Side-chain requirements for a nanobody against an Imperialibacter ferredoxin subunit

A surface that mixes hydrophobic side chains, acidic groups and accessible backbone poses a chemical problem: a binder must cover the nonpolar parts while replacing the water it strips from the polar ones. The site examined here, on the Imperialibacter ferredoxin subunit of nitrite reductase or a ring-hydroxylating dioxygenase, was of this kind.

Target sequence: MQWYKVFSSEQAMQNSLTMNKPVKLTAGGKTLCLVMTPKGVFAFHDACPHMRFPLHQGRVNPFGEIVCALHTYRFNMETGEEAEQRGGDLDCCPLEWREDGLYVGVA

Starting nanobody (VHH): QLQLVESGGGLVQAGGSMRLSCAASGFNSGRPMGWHRQAPGKQRELVAKIFLDSTSYDDSVKGRFTISRDNTKNTVYLQMNSLKVEDTAVYYCAAQRSLNRDEWDYWGQGTQVTVSS

Predicted complex (target, then binder):
Amino acid sequence: MQWYKVFSSEQAMQNSLTMNKPVKLTAGGKTLCLVMTPKGVFAFHDACPHMRFPLHQGRVNPFGEIVCALHTYRFNMETGEEAEQRGGDLDCCPLEWREDGLYVGVA
Amino acid sequence: QLQLVESGGGLVQAGGSMRLSCAASGFNSGRPMGWHRQAPGKQRELVAKIFLDSTSYDDSVKGRFTISRDNTKNTVYLQMNSLKVEDTAVYYCAAQRSLNRDEWDYWGQGTQVTVSS
């Protein structure tokens, strides 16, 4: 697992992200989706497990799930689990604060 | 190394108010922070959590307790109003290392709150 700095501070993160709005992020040559929510910040590989559609083009629903824009598959962003268990889960990435910023772990 | 130090505890009469403070020394930017408590003979329980501007509370304290933060002082507060004897506990400040795992990694040593009837 390789770790990449994505923000230098809390202020940098809040200036770059909007609550509940997915964004695209590149780290270690991988395309990730990043979502700041009231409960935490979540990172996962951007390709939807179903049809590889970009998850950053989706939305966060009132239950805190990431919803793919193509076929409305819903995923728990903490566990990666697809709501109906139909075949694929999110590939979630850990996020942690270190002394010099927020880091994402990419396998 | 992050250190968390609680203060403000003590003895208070039921119906009274008290404010706890948690001063962080070392890096603590952007972490989810919380207050937990442990009453005698009970398991430690989360009382209040703050992440950025978002707060949440245990049902037993909603409407009576308020968690807040002051980033300029690197301090988190717990304002406790309408205190009950049942609120008697050691109160611990805690912080999470991860943003996407609900795990408490850093703990203070605790401050005693005693509510007398």

Residues were numbered sequentially along each chain, without an antibody numbering scheme. Initially, the binder's CDR1 lay against target Trp97 and Glu10, CDR2 spanned the target helix bearing Glu10 and the segment from Met36 to Val41, and CDR3 met target Val41, Phe42 and the stretch from Cys93 to Trp97. All structures and outcomes were computational predictions, and none was confirmed by experiment. Each variant was made from the baseline, the best design up to that point.

1. The substitutions F51Y and N100S were predicted to weaken binding greatly, and the starting design remained the baseline. Binder Phe51 had rested on target Lys39, Gly40 and Val41, while binder Asn100 had hydrogen-bonded to the target backbone at Cys93 and Leu95. Serine may have been too short for those bonds, but the variant could not be placed reliably, and neither change was isolated.

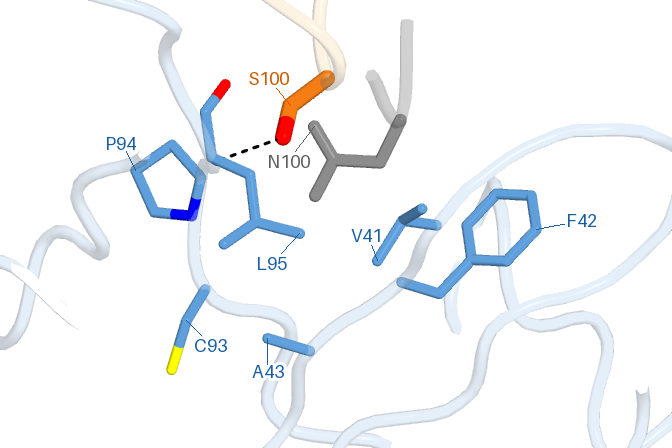
N100S is shown with the old side chain in gray, the new in orange, and target residues including Phe42, Cys93 and Leu95 in blue. In every panel, a dashed line is a polar contact in that particular model; the discussion ignores those that don't recur across predictions.

2. With G30R, S98R and L99I, predicted binding was much weaker. Binder Gly30 had bonded through its backbone to target Glu10 and Trp97, and binder Leu99 had paired with the target backbone at Val41 and Leu95. Bulky arginines or a β-branched isoleucine could have disturbed these close approaches, although no dependable complex emerged to show it.

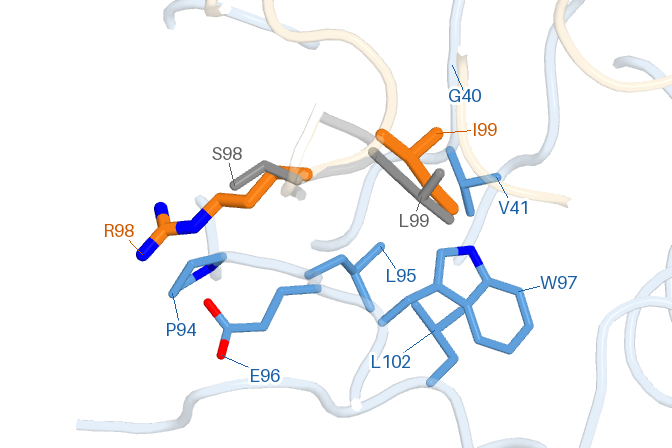
L99I and S98R are laid onto the earlier design's pose, near target Val41, Leu95 and Trp97.

3. Together, S29R, S54Q and R97N were predicted to strengthen binding, and the variant became the baseline. Binder Asn97 kept the backbone pairing with target Trp97 but gave up the salt bridge to target Glu96. Binder Gln54 still met target Pro38, and binder Arg29 only grazed the target. Binder Gly30 and Arg69 also lost their bonds to target Glu10, so the contacts did not explain the gain.

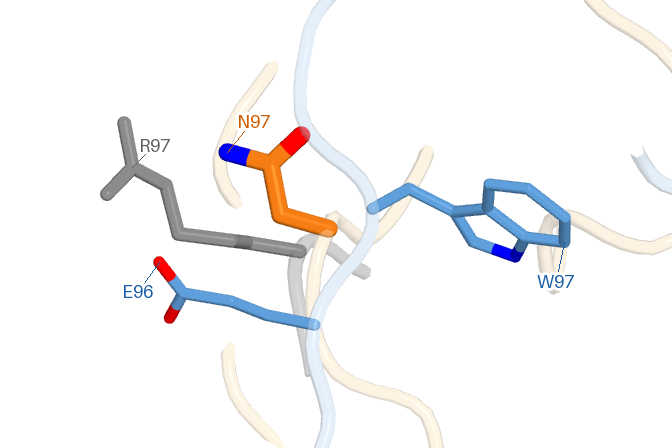
R97N appears beside target Glu96 and Trp97.

4. R29H and R31H gave stronger predicted binding and were carried forward. Unlike the arginine before it, binder His29 lay against target Trp97 and hydrogen-bonded to the target backbone at Arg98 and Glu99. Binder His31 maintained contact with the same tryptophan, and binder Gly30 regained its bond to target Glu10. An imidazole can both pack and hydrogen-bond, which plausibly suited this spot, though the gain belonged to the pair.

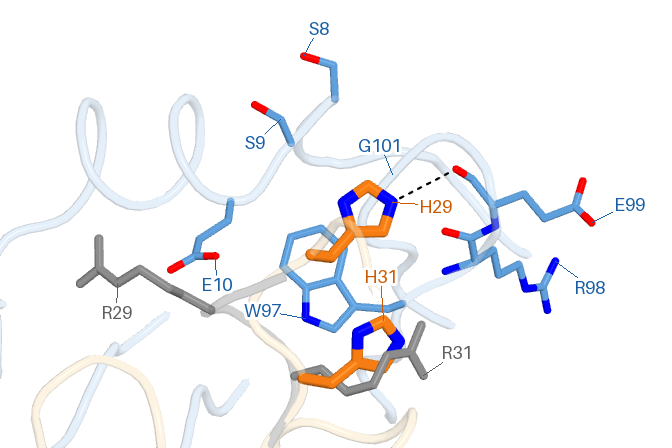
R29H and R31H are shown near target Glu10, Trp97, Arg98 and Glu99, with the old binder laid onto the new pose.

5. The reversions H29S and N97R left predicted binding essentially unchanged and were not adopted. Binder Arg97 recovered the salt bridge to target Glu96, while binder Ser29 exchanged the histidine's contacts for a hydrogen bond to target Glu10, to which binder Gly30 no longer bonded. Gains and losses may have cancelled.

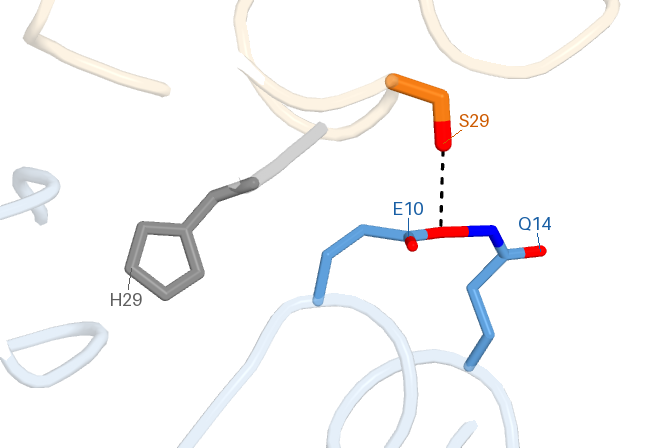
H29S is shown near target Glu10 and Gln14, with the old binder laid onto the new pose.

6. F51M alone was predicted to weaken binding sharply. Binder Phe51 had covered target Gly40 and Val41, whereas methionine reached only the glycine. A flat ring probably fitted the backbone exposed at this glycine better than a flexible chain did.

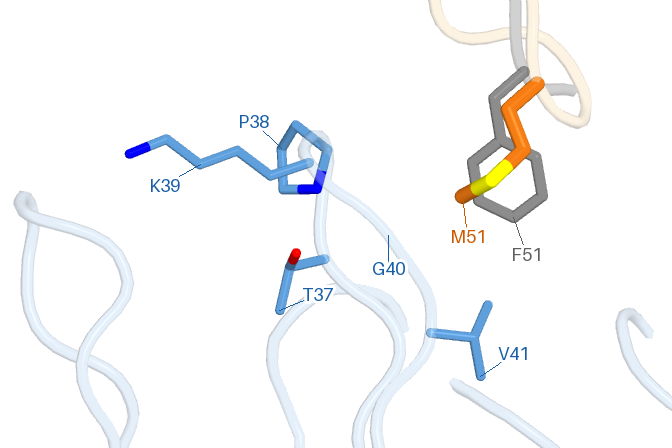
F51M appears against the target segment from Thr37 to Val41.

7. H29F made predicted binding far weaker. Binder Phe29 lost the histidine's contacts with target Trp97, Arg98 and Glu99, and instead bonded through its backbone to target Glu10. Other loops were affected too, with binder Leu99 no longer pairing with target Val41. Aromaticity alone thus seemed insufficient, perhaps because the larger ring lacked hydrogen-bonding nitrogens.

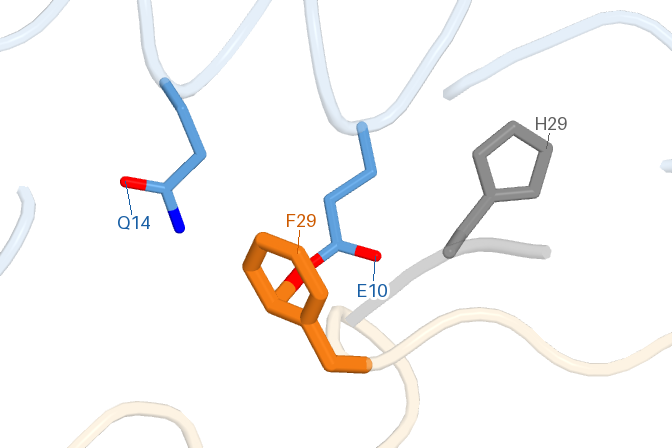
H29F is shown beside target Glu10 and Gln14, with the old binder laid onto the new pose.

8. Q54F was predicted to strengthen binding and entered the baseline. Binder Phe54 retained the contact with target Pro38 and extended to target Met19, while binder Phe51 regained contact with target Lys39. Proline and methionine offer nonpolar surfaces, which likely suited a phenyl ring better than a polar amide.

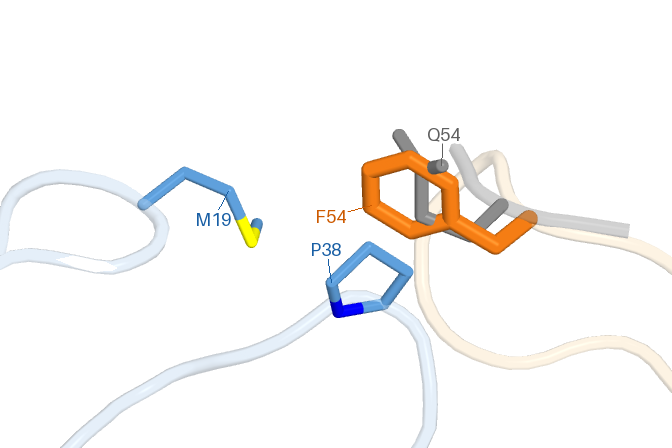
Q54F appears with target Met19 and Pro38.

9. Predicted binding was much weaker after H29Y, H31I and N97Y. All the replaced binder residues had engaged target Trp97, the histidines by packing and the asparagine through its backbone. The variant had no trustworthy modelled arrangement. Tyrosine at binder position 29 may have shared the difficulty of phenylalanine, but its effect could not be separated from the others.

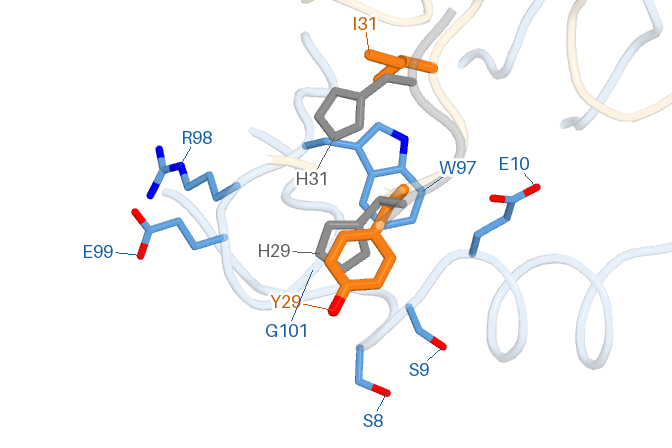
H29Y and H31I are drawn near target Glu10, Trp97 and Glu99.

10. N97E with L99M was predicted to weaken binding severely. Binder Leu99 had nestled among target Val41, Trp97 and Leu102, and methionine may have fitted there less well. Glutamate at binder position 97 could also have been repelled by target Glu96. Both explanations remained tentative because the binder's placement was uncertain.

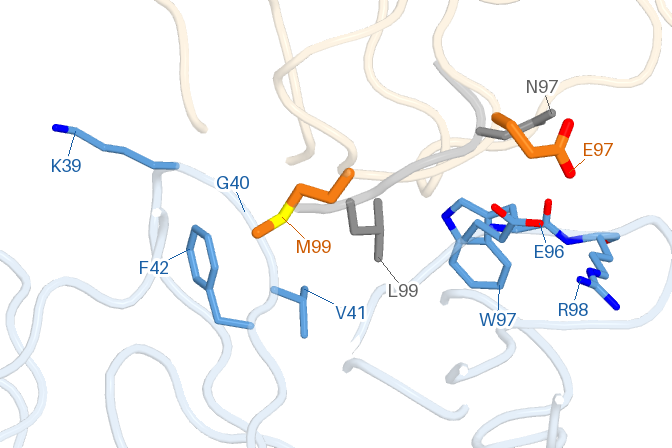
L99M and N97E are laid onto the earlier design's pose, near target Val41, Glu96 and Trp97.

11. F51G and L52N led to far weaker predicted binding. They removed the binder ring that had covered target Lys39 to Val41 and the leucine that had leaned on target Glu10 and Gln14. No reliable complex was obtained, consistent with CDR2 having lost much of its nonpolar surface.

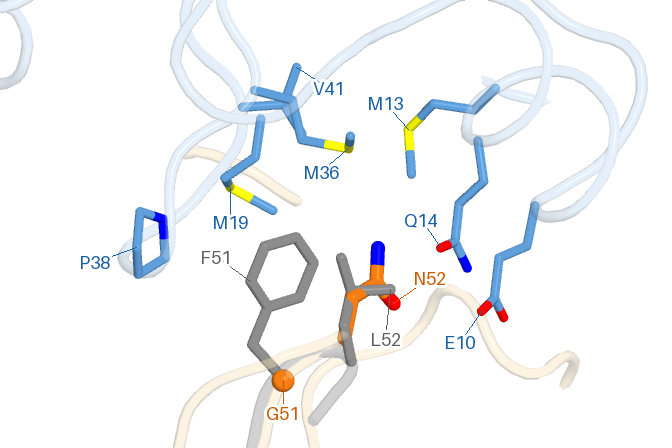
L52N and F51G are laid onto the earlier design's pose, near target Glu10, Gln14 and Val41.

12. With F51Y and L52M, predicted binding was weaker. Binder Tyr51 gained target Pro38 but lost Val41, while binder Met52 kept target Gln14 and traded Glu10 for Met36. The loss of the valine contact echoed variant 6 and may have mattered, although either substitution could have been responsible.

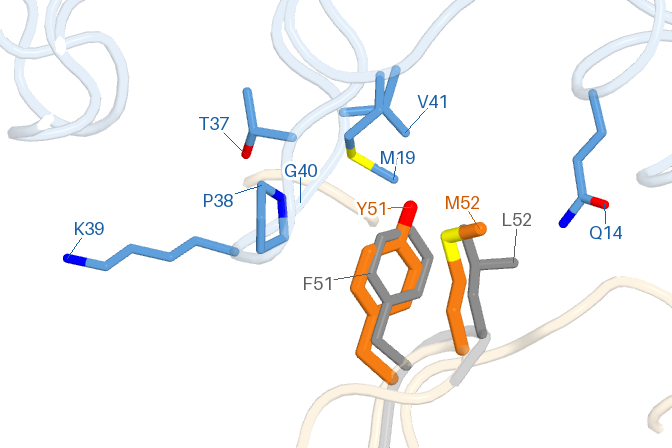
F51Y and L52M appear with target Gln14, Pro38, Gly40 and Val41.

13. L99F and N100L were predicted to weaken binding. Binder Phe99 spread across the target's hydrophobic patch but lost the backbone pairing with target Val41 and Leu95. Binder Leu100, lacking an amide, gave up the hydrogen bonds to target Val41, Cys93 and Leu95 and touched target Glu78 instead. CDR1 also lost hydrogen bonds, and broader packing apparently did not compensate.

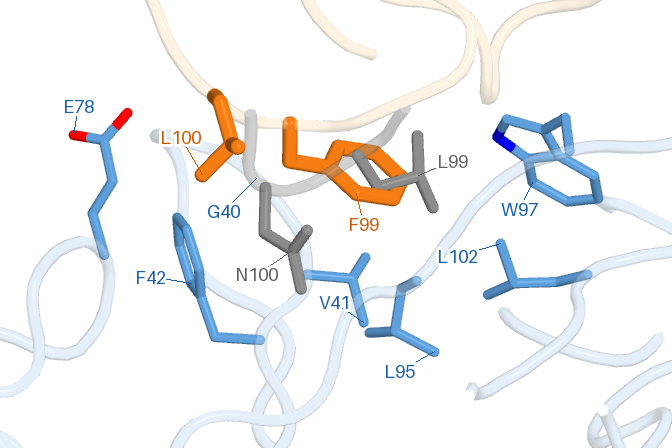
L99F and N100L are drawn among target Val41, Phe42, Glu78, Leu95 and Trp97.

14. The combination H31I, N97H and L99I greatly weakened predicted binding. Each original binder residue had contacted target Trp97, and the new complex was too uncertain to interpret. L99I and H31I had accompanied similar outcomes in variants 2 and 9, respectively, but neither had been tested alone.

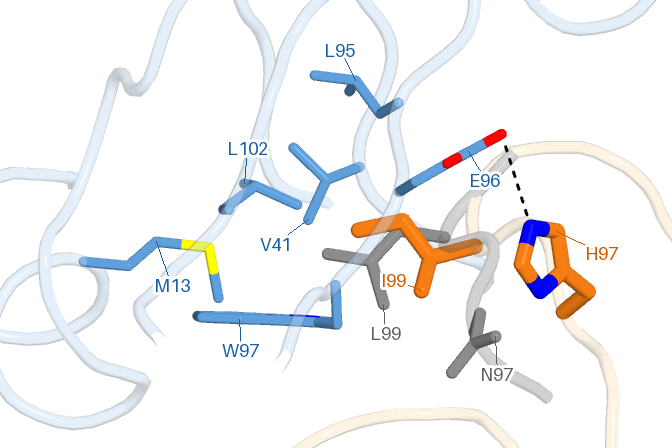
L99I and N97H appear near target Val41, Glu96, Trp97 and Leu102.

15. S98W by itself made predicted binding much weaker. In the baseline, binder Ser98 hydrogen-bonded to the backbone of target Leu95. Tryptophan removed the hydroxyl and probably crowded the closely apposed chains, though no credible geometry was available to confirm a clash.

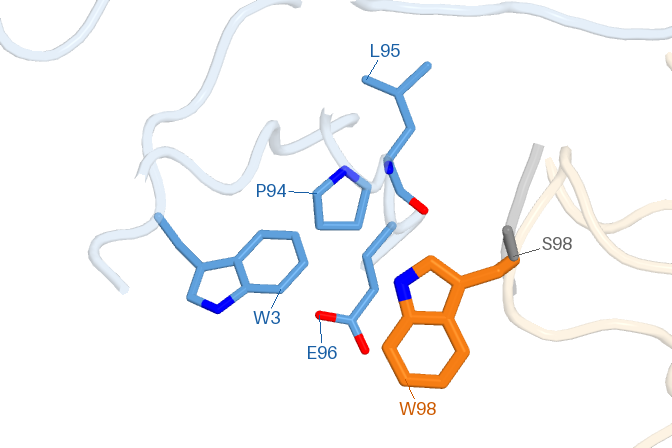
S98W is shown with target Trp3, Pro94, Leu95 and Glu96.

16. H31Y, L52G and F54I were predicted to weaken binding markedly. Binder His31 had touched target Trp97, binder Leu52 the target helix, and binder Phe54 target Met19 and Pro38. Altering all these contacts may have cost too much packing, but the variant could not be positioned with confidence.

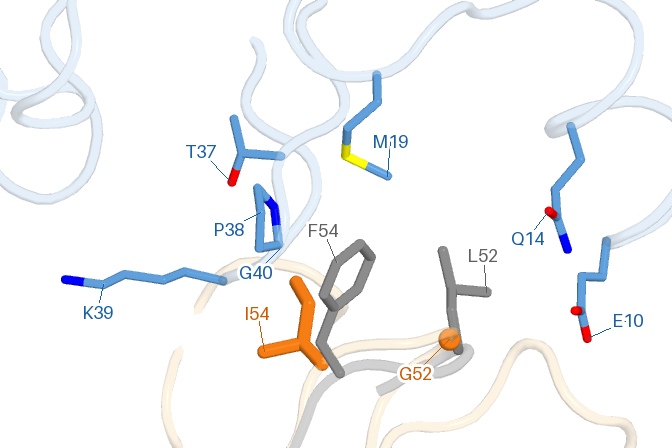
F54I and L52G are laid onto the earlier design's pose, near target Glu10, Gln14, Met19 and Pro38.

17. For F51T, F54S and L99Y, predicted binding was far weaker. Binder Thr51 and Ser54 formed hydrogen bonds to the target backbone around Pro38 but lost target Val41 and Met19, respectively. Binder Tyr99 bonded to target Trp97 while forfeiting the backbone pairing with target Val41 and Leu95. The new polar contacts seemingly could not replace what had been lost.

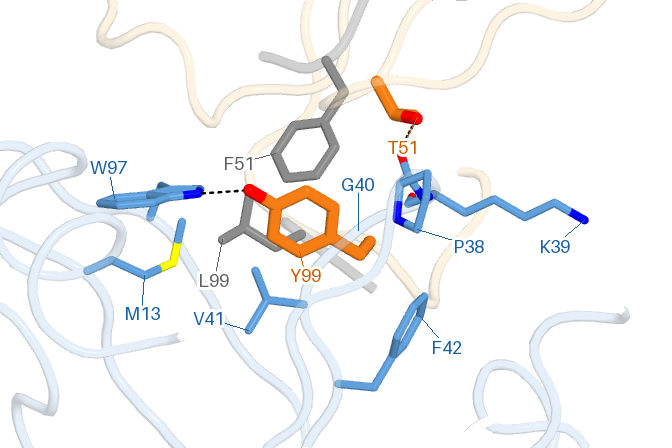
L99Y and F51T are drawn with target Pro38, Lys39, Val41 and Trp97.

The best design overall was variant 8, which differed from the start by S29H, R31H, S54F and R97N. Its predicted binding was far stronger than that of the starting nanobody, and its interface was modelled with confidence.

Final sequence: QLQLVESGGGLVQAGGSMRLSCAASGFNHGHPMGWHRQAPGKQRELVAKIFLDFTSYDDSVKGRFTISRDNTKNTVYLQMNSLKVEDTAVYYCAAQNSLNRDEWDYWGQGTQVTVSS

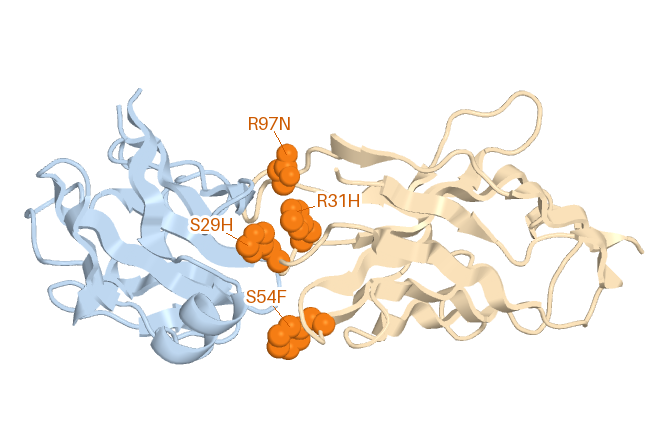
The whole final complex is shown with the target in pale blue, the binder in pale orange, and the side chains that differ from the start as orange spheres.

Taken together, the predictions favored a CDR3 that hydrogen-bonded to the target backbone at Val41, Cys93, Leu95 and Trp97. On the binder, this meant a small serine at 98, a leucine at 99 to fit the hydrophobic patch, and an asparagine amide at 100, although the latter two were never varied alone. Binder position 97 paired through its backbone as either asparagine or arginine, and its salt bridge appeared dispensable; in the final design, binder Arg101 engaged target Glu96.

In CDR2, the predictions favored phenylalanine at 51 over target Gly40 and Val41, phenylalanine at 54 against target Met19 and Pro38, and, less certainly, leucine at 52 against the helix. In CDR1, they favored histidines at 29 and 31 beside target Trp97, with binder Gly30 retained between them. The clearest choices to avoid in the binder were phenylalanine at 29, methionine at 51 and tryptophan at 98. Combined substitutions also argued against stripping CDR2 of its nonpolar side chains, or enlarging the hydrophobic residues of CDR3 at the expense of its hydrogen bonds to the target backbone.